# Minibinder substitutions against FMN reductase (NADPH)

The target was FMN reductase (NADPH) from Hyphomicrobiales.

Target sequence: MSSSRIIAISGSVSLSSNTRVVLEDVLERLSERVEAAVEVIDIGEIAHVLGPTKLRTDAPAEIERLLEAVEGSDLILAGAPVYKGSYPGLFKHFIDLIDYRALVGRPVGLIATGGSDRHALVIEHQLRPLFGFFNARTLPTGVFISTPQHDRGIIIDPLVRARLDALVDEAVEALARHAVAA

Starting minibinder: SPGETLAEARARARRVVEEILPIADEEDRRTVERIAKFLRYDDLKLAQDAVRIFRQLLKMVRAAQ

Predicted starting complex, target first:
């Protein structure tokens, strides 16, 4: 079976996060359009093991498996709530453990949630440069969702939904192009 | 879904709402009202969006039971 592997990283440290709900919406839309094996890496669920992991060589098997899943994926969806104007520290810590060579050319979709539209540039100023370090192929449309635009992570604003559709279209195109190159 | 008409999408949306309302709290009902506005347009995409959103809400409401 030659299905795509899609990894969504939910950067919230909170349980039952709105960021995760948004990511699951994207994953459902992708699964309707492509044959895919999907996994969500929830930073909040692994925080207690991730937090004390200093070096990749000391990573517990649970953390090592998740890092390998990211490094072996065909598409990454990175979703993060805005904490103090940026992505959460524990999200960054997980990214710090990824081999710097592992994501060259990797398609990456960027999603962020925040309290207000003032934080919308977190995608361009924080998330995109982070994955740019890896020479990843970040998808052109980033999706920022402010609190009034969703109900408990369910996106209700039509303009935000249109941007989400654009991100999904770009992800599908990237998966099709990646499959041909492989 | 491919080939779906606007009338069919609206009917799907209403059926999902009928499952939500008996178990909905006040917050859920306000959300239903916000999403139902999409059904006022003669726009198939918006109606299909409403179905997806209502299904997400139903799942959330059921999980809270």
């Amino acid at each position: 079976m030659s299905s795509s592997r899609i990894i969504a990283i939910s950067g919230s440290v909170s349980l039952s996060s709105n960021t995760r709900v948004v990511l699951e919406d994207v994953l459902e839309r992708l699964s309707e359009r492509v044959e895919a094996a999907v996994e969500v890496i929830d930073i909040g669920e692994i925080a207690h093991v991730l937090g004390p992991t200093k070096l990749r060589t000391d990573a517990p098997a649970e953390i090592e498996r998740l890092l390998e899943a990211v490094e072996g994926s065909d598409l990454i969806l990175a979703g993060a709530p805005v904490y103090k104007g940026s992505y959460p520290g524990l999200f960054k810590h997980f990214i710090d453990l990824i081999d710097y060579r592992a994501l060259v050319g990797r398609p990456v979709g960027l999603i962020a949630t925040g309290g207000s539209d003032r934080h919308a540039l977190v995608i361009e100023h924080q998330l995109r440069p982070l994955f740019g370090f890896f020479n990843a192929r970040t998808l052109p449309t980033g999706v920022f969702i402010s609190t009034p635009q969703h109900d408990r992570g369910i996106i209700i604003d039509p303009l935000v939904r249109a941007r989400l559709d654009a991100l999904v279209d770009e992800a599908v195109e990237a998966l099709a192009r990646h499959a041909v190159a492989a | 879904s491919p080939g779906e008409t606007l009338a069919e999408a609206r009917a799907r949306a209403r059926r999902v709402v009928e499952e939500i309302l008996p178990i909905a709290d006040e917050e859920d009902r306000r959300t239903v009202e916000r999403i139902a506005k999409f059904l006022r347009y003669d726009d198939l995409k918006l109606a299909q969006d409403a179905v997806r959103i209502f299904r997400q809400l139903l799942k959330m409401v059921r999980a809270a039971q």

All structures and outcomes here were predicted by computer, and none was measured in an experiment.

## 1. R34M

R34M, in the binder's second helix, was predicted to leave binding about the same. Arg34 had hydrogen-bonded to the backbone of target Pro148 and rested against target Ile156. Methionine kept only the Ile156 contact, which suggested that the hydrogen bond added little. The starting design remained the current lead.

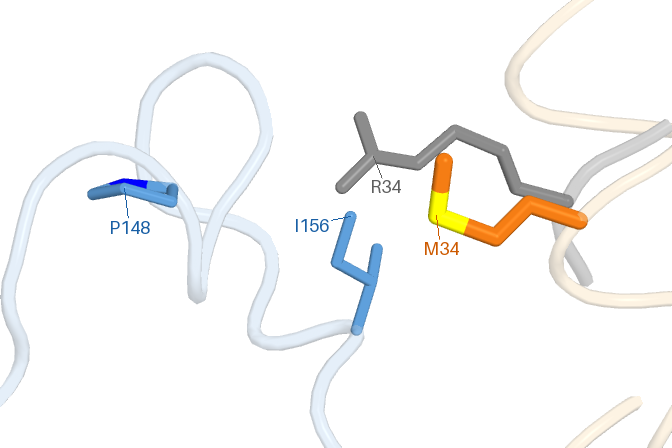
R34M, with the old side chain in gray, the new one in orange, and target Pro148 and Ile156 in blue. Each close-up shows one of several predicted models, with close polar atoms joined by dashes; the text goes by what most predictions agree on, which may be fewer bonds.

## 2. R34H

At the same position, R34H was predicted to improve binding, and it was carried forward. Like methionine, histidine gave up the backbone hydrogen bond and stayed against target Ile156. This time binder Leu46 also gained a contact with target Pro158, so the benefit may have come from nonpolar packing elsewhere.

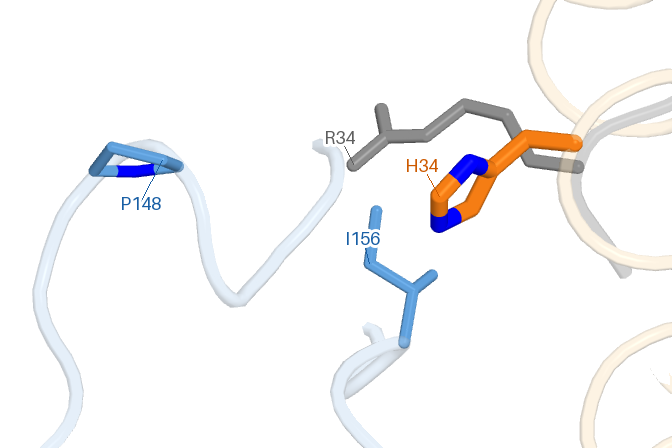
R34H beside target Pro148 and Ile156.

## 3. K45E

The charge reversal K45E, in helix 3, was predicted to impair binding and was discarded. Lys45 had formed a salt bridge with target Asp165, whereas glutamate, sharing that residue's negative charge, found no lasting partner. Binder Arg52 also lost its contact with target Arg29 and its salt bridge to target Glu32.

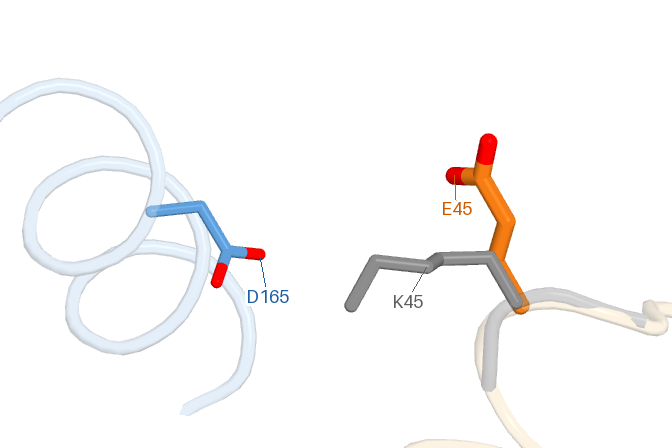
K45E with target Asp165.

## 4. I35L

I35L, in helix 2, was predicted to impair binding severely. Ile35 had lain against target Ile156, but the leucine variant could not be placed reliably on the target. Isoleucine's branching may have mattered to the fit, although there were no dependable new contacts to explain the loss.

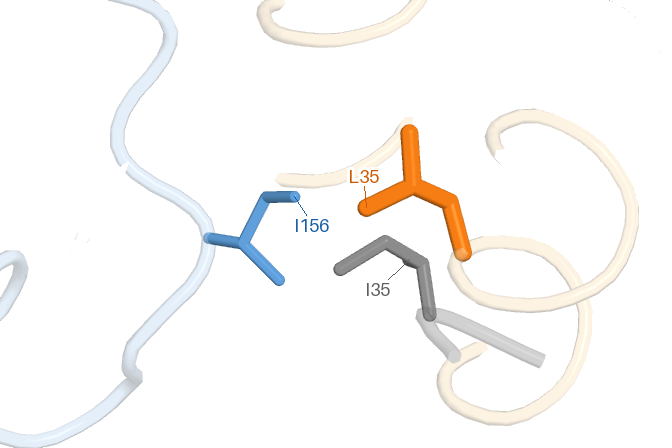
I35L next to target Ile156.

## 5. I53M

This round's substitution, I53M in helix 3, was predicted to improve binding. In the current lead, Ile53 had touched target Ile156 and Arg161; methionine touched Ile154 and Arg161, perhaps helped by its longer, flexible chain. Binder Thr31 gained a hydrogen bond to target Arg152, binder Gln56 settled against target Asp25, and binder Asp49 no longer sat near the like-charged target Asp165. Although binder Ile35 and Leu46 lost their respective contacts with target Ile156 and Pro158, Met53 joined His34 in the current lead.

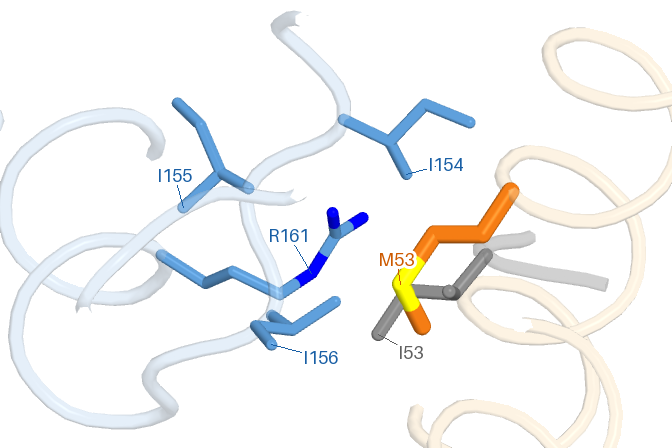
I53M among target Ile154, Ile155, Ile156 and Arg161.

## 6. H34R

H34R restored the original arginine and, with Met53 present, was predicted to improve binding. His34 had by now only grazed target Ile156. Arginine packed against it and formed a salt bridge with target Asp151, a pairing absent from the starting design. Binder Lys59 also gained a salt bridge to target Glu28. Set beside round 2, this suggested that the preference at position 34 depended on the residue at 53. The current lead now carried I53M alone.

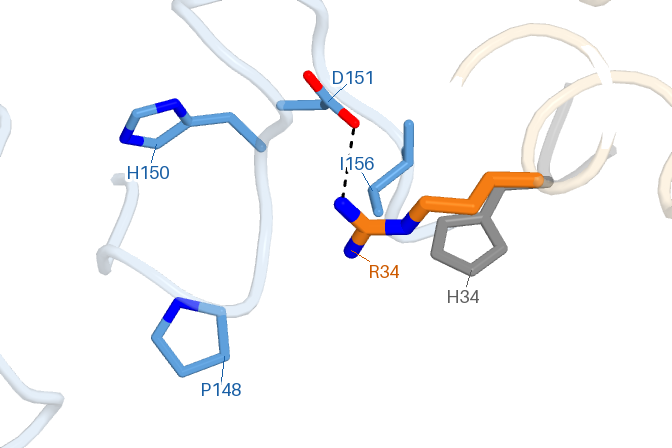
H34R with target Pro148, His150, Asp151 and Ile156.

## 7. D49L

Binding was predicted to be greatly impaired by D49L in helix 3. Leucine still lay against target Arg161 but could not replace aspartate's salt bridge to it. Binder Phe38 and Met53 lost contact with the same arginine, and binder Lys45 lost its bridge to target Asp165. New hydrogen bonds from binder Gln56 to target Asp25 and Arg161 apparently did not compensate. Asp49 may have held Arg161 in place for its other partners.

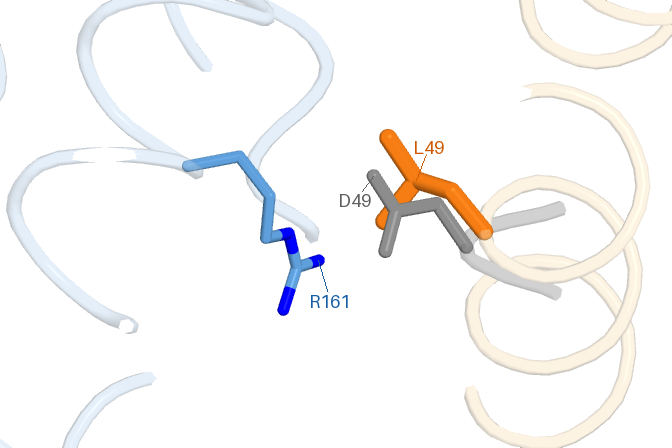
D49L beside target Arg161.

## 8. Q56E

Q56E, also in helix 3, was predicted to impair binding sharply. Gln56 had nestled against target Asp25 and Ile154. Glutamate kept the Ile154 contact but brought a negative charge close to target Asp25 and Glu28, making repulsion a likely cause. Elsewhere, binder Lys45 approached the like-charged target Arg29, and binder Met60 reached target Val21.

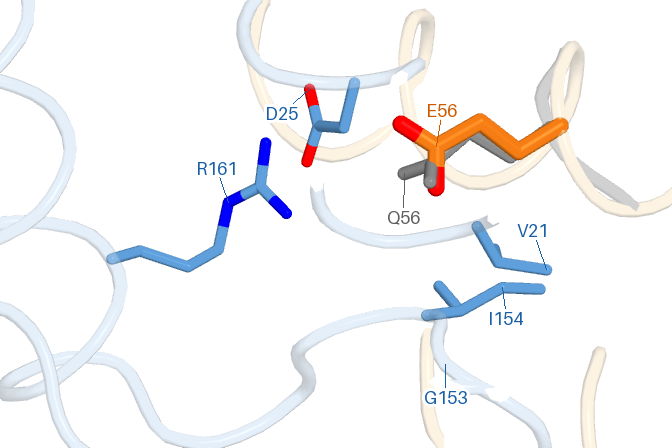
Q56E near target Val21, Asp25, Ile154 and Arg161.

## 9. M60W

Toward the end of helix 3, M60W was predicted to impair binding greatly. Methionine had fitted against target Arg152 and Ile154, while tryptophan merely brushed Arg152. The salt bridge from binder Lys59 to target Glu28 also disappeared. The large, rigid ring probably could not follow the surface as methionine had.

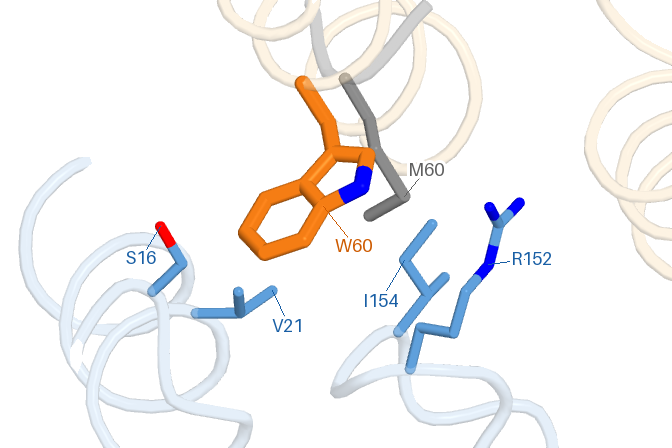
M60W with target Ser16, Val21, Arg152 and Ile154.

## 10. Q56R

Q56R was predicted to impair binding severely. Arginine retained glutamine's contact with target Ile154, traded target Asp25 for Glu24, and formed salt bridges with target Glu24 and Glu28. These seemingly favorable contacts did not explain the result, but neither charge had now done as well as the neutral amide.

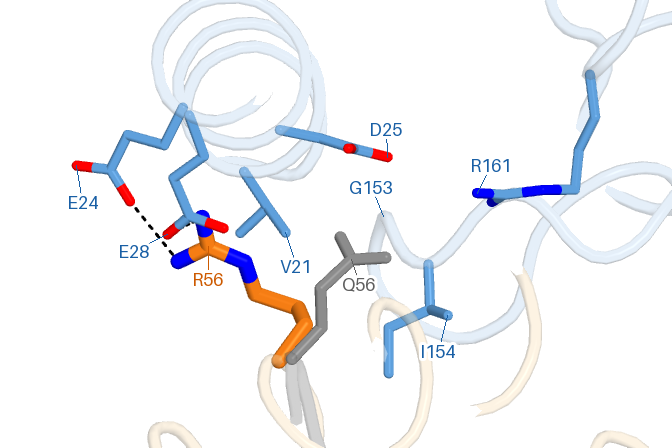
Q56R among target Glu24, Asp25, Glu28 and Ile154.

## 11. Q56F

The aromatic substitution Q56F was predicted to impair binding by a wide margin. Phenylalanine touched target Glu24 and Glu28 as well as glutamine's partners, Asp25 and Ile154. However, binder Met53 left target Ile156, binder Lys59 lost its bridge to Glu28, and binder Lys45 moved near target Arg29. A bulky nonpolar ring plausibly suited this acidic patch poorly, despite touching more of it.

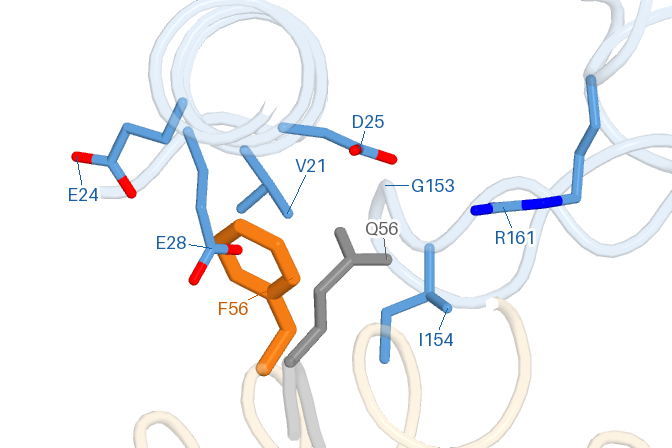
Q56F beside target Glu24, Asp25, Glu28 and Ile154.

## 12. L57W

In helix 3, L57W was predicted to impair binding drastically. Leu57 had made a hydrophobic contact with target Ile154. With tryptophan, the prediction gave no trustworthy arrangement of the complex, so crowding by the larger side chain remained only a possible explanation.

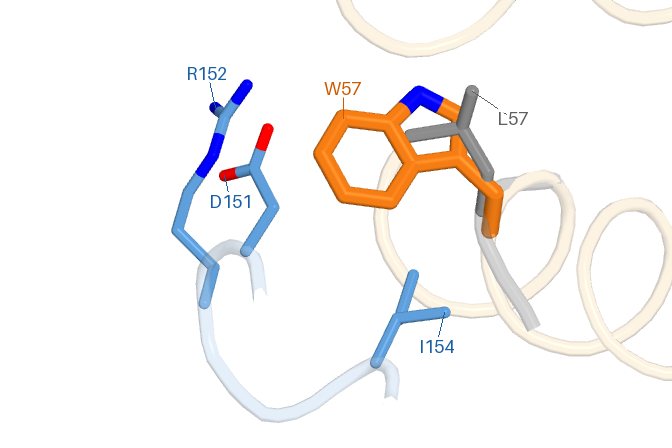
L57W with target Asp151, Arg152 and Ile154.

## 13. R34F

R34F was predicted to impair binding strongly. Phenylalanine preserved the contact with target Ile156 but not arginine's salt bridge to target Asp151. Neighbors on helix 2 lost packing too: binder Thr31 against Asp151, and binder Phe38 against target Ile156 and Pro158. Since methionine and histidine had been tolerated without that bridge, the cost may have reflected this wider disturbance or the Met53 background.

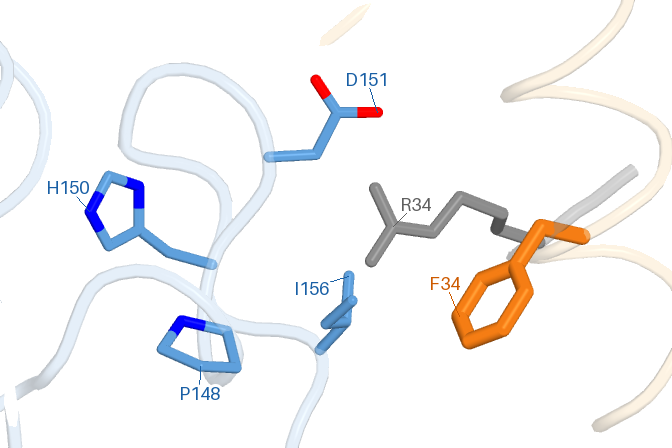
R34F near target Pro148, His150, Asp151 and Ile156.

## 14. R55K

Predicted binding was essentially unchanged by R55K in helix 3, and the current lead kept its arginine. Arg55 had only skimmed target Glu28 and Glu32, and lysine made no persistent contact. Exchanging one positive residue for another at the interface's edge seemed to matter little.

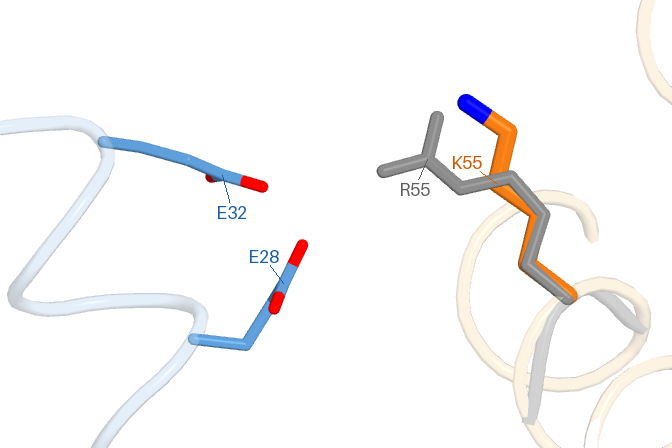
R55K with target Glu28 and Glu32.

## 15. Q56Y

Q56Y was predicted to impair binding greatly. Tyrosine stayed against target Ile154 but touched target Glu24 in place of Asp25. Binder Lys59 lost its salt bridge to target Glu28, while binder Asp49 gained one to target Arg29. Together, the substitutions at position 56 suggested a need for both glutamine's modest size and its neutrality.

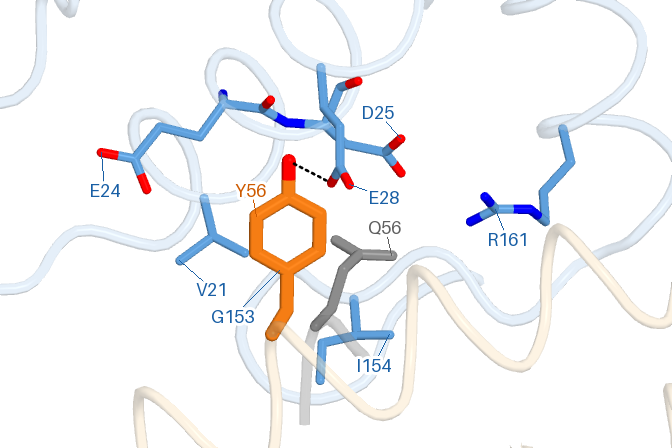
Q56Y among target Glu24, Asp25, Glu28 and Ile154.

## 16. D28E

Lengthening an acidic side chain in helix 2 with D28E was predicted to impair binding. Binder Asp28 had formed a salt bridge with target Arg152, which the glutamate hardly contacted. Binder Glu27 also lost its packing and salt bridge with Arg152, though it moved away from the like-charged target Asp151, and binder Met60 picked up target Val21. The placement of the charge appeared to matter.

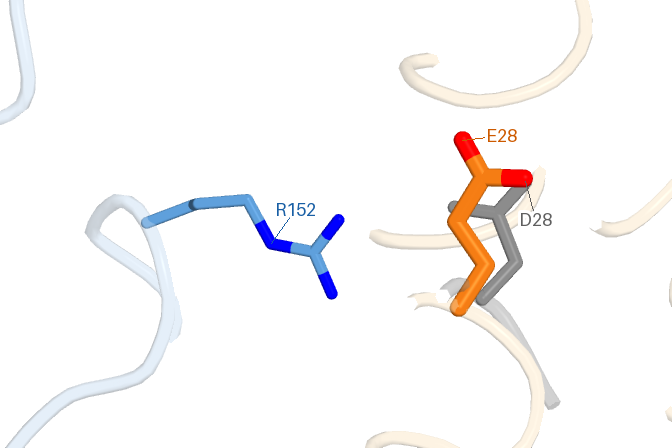
D28E next to target Arg152.

## 17. T31D

T31D, in helix 2, was predicted to impair binding severely. Threonine had hydrogen-bonded to target Asp151 and Arg152 and rested against Asp151. Aspartate formed a salt bridge with Arg152 but set a negative charge beside Asp151, probably a poor trade. Among other shifts, binder Phe38 left target Arg161, and binder Lys59 switched its bridge from target Glu28 to Glu24.

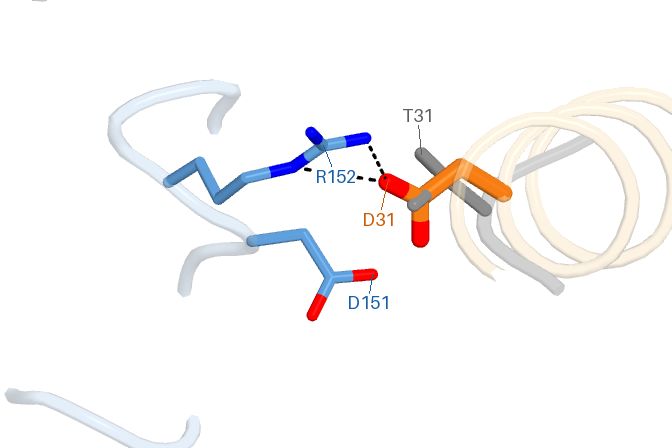
T31D with target Asp151 and Arg152.

## The resulting design

The best design was the lead from round 6: SPGETLAEARARARRVVEEILPIADEEDRRTVERIAKFLRYDDLKLAQDAVRMFRQLLKMVRAAQ

It differed from the start only by I53M, yet it was predicted to bind far better, with a confidently modelled interface.

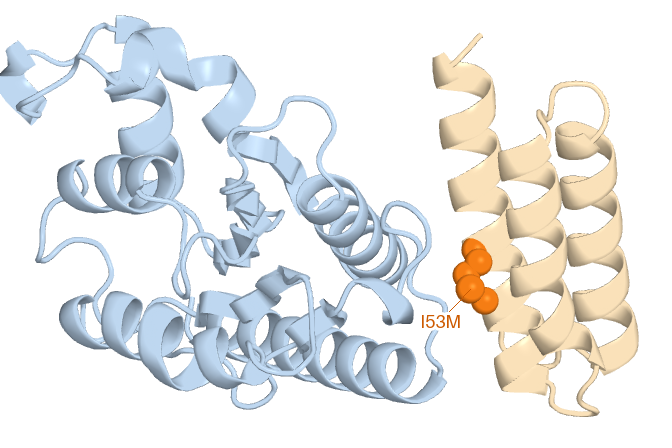
The whole final complex, with the target in pale blue, the binder in pale orange and the I53M side chain as orange spheres.

## What the predictions favor for this target

The predictions favored a nonpolar center, with binder Phe38, Met53, Leu57 and Met60 together covering target Ile154, Ile156 and Pro158. Methionine was preferred to isoleucine at 53, and isoleucine to leucine at 35.

Around that center, they favored closely matched polar partners. On binder helix 2, acidic Glu27 and Asp28 paired with target Arg152, neutral Thr31 hydrogen-bonded to target Asp151 and Arg152, and Arg34 paired with Asp151 once Met53 was present. On helix 3, binder Lys45, Asp49, Arg52 and Lys59 formed salt bridges with target Asp165, Arg161, Glu32 and Glu28, respectively. Glutamine was the best residue tried at 56, while the peripheral position 55 accepted lysine. The roles of binder positions 27, 38, 52 and 59 rested on modelled contacts alone, as none was substituted.

The predictions disfavored aromatic rings at 56, tryptophan at 57 or 60, and phenylalanine at 34. They also argued against either charge at 56, an acid at 31 or 45, a longer acid at 28, and replacing the acid at 49 with leucine.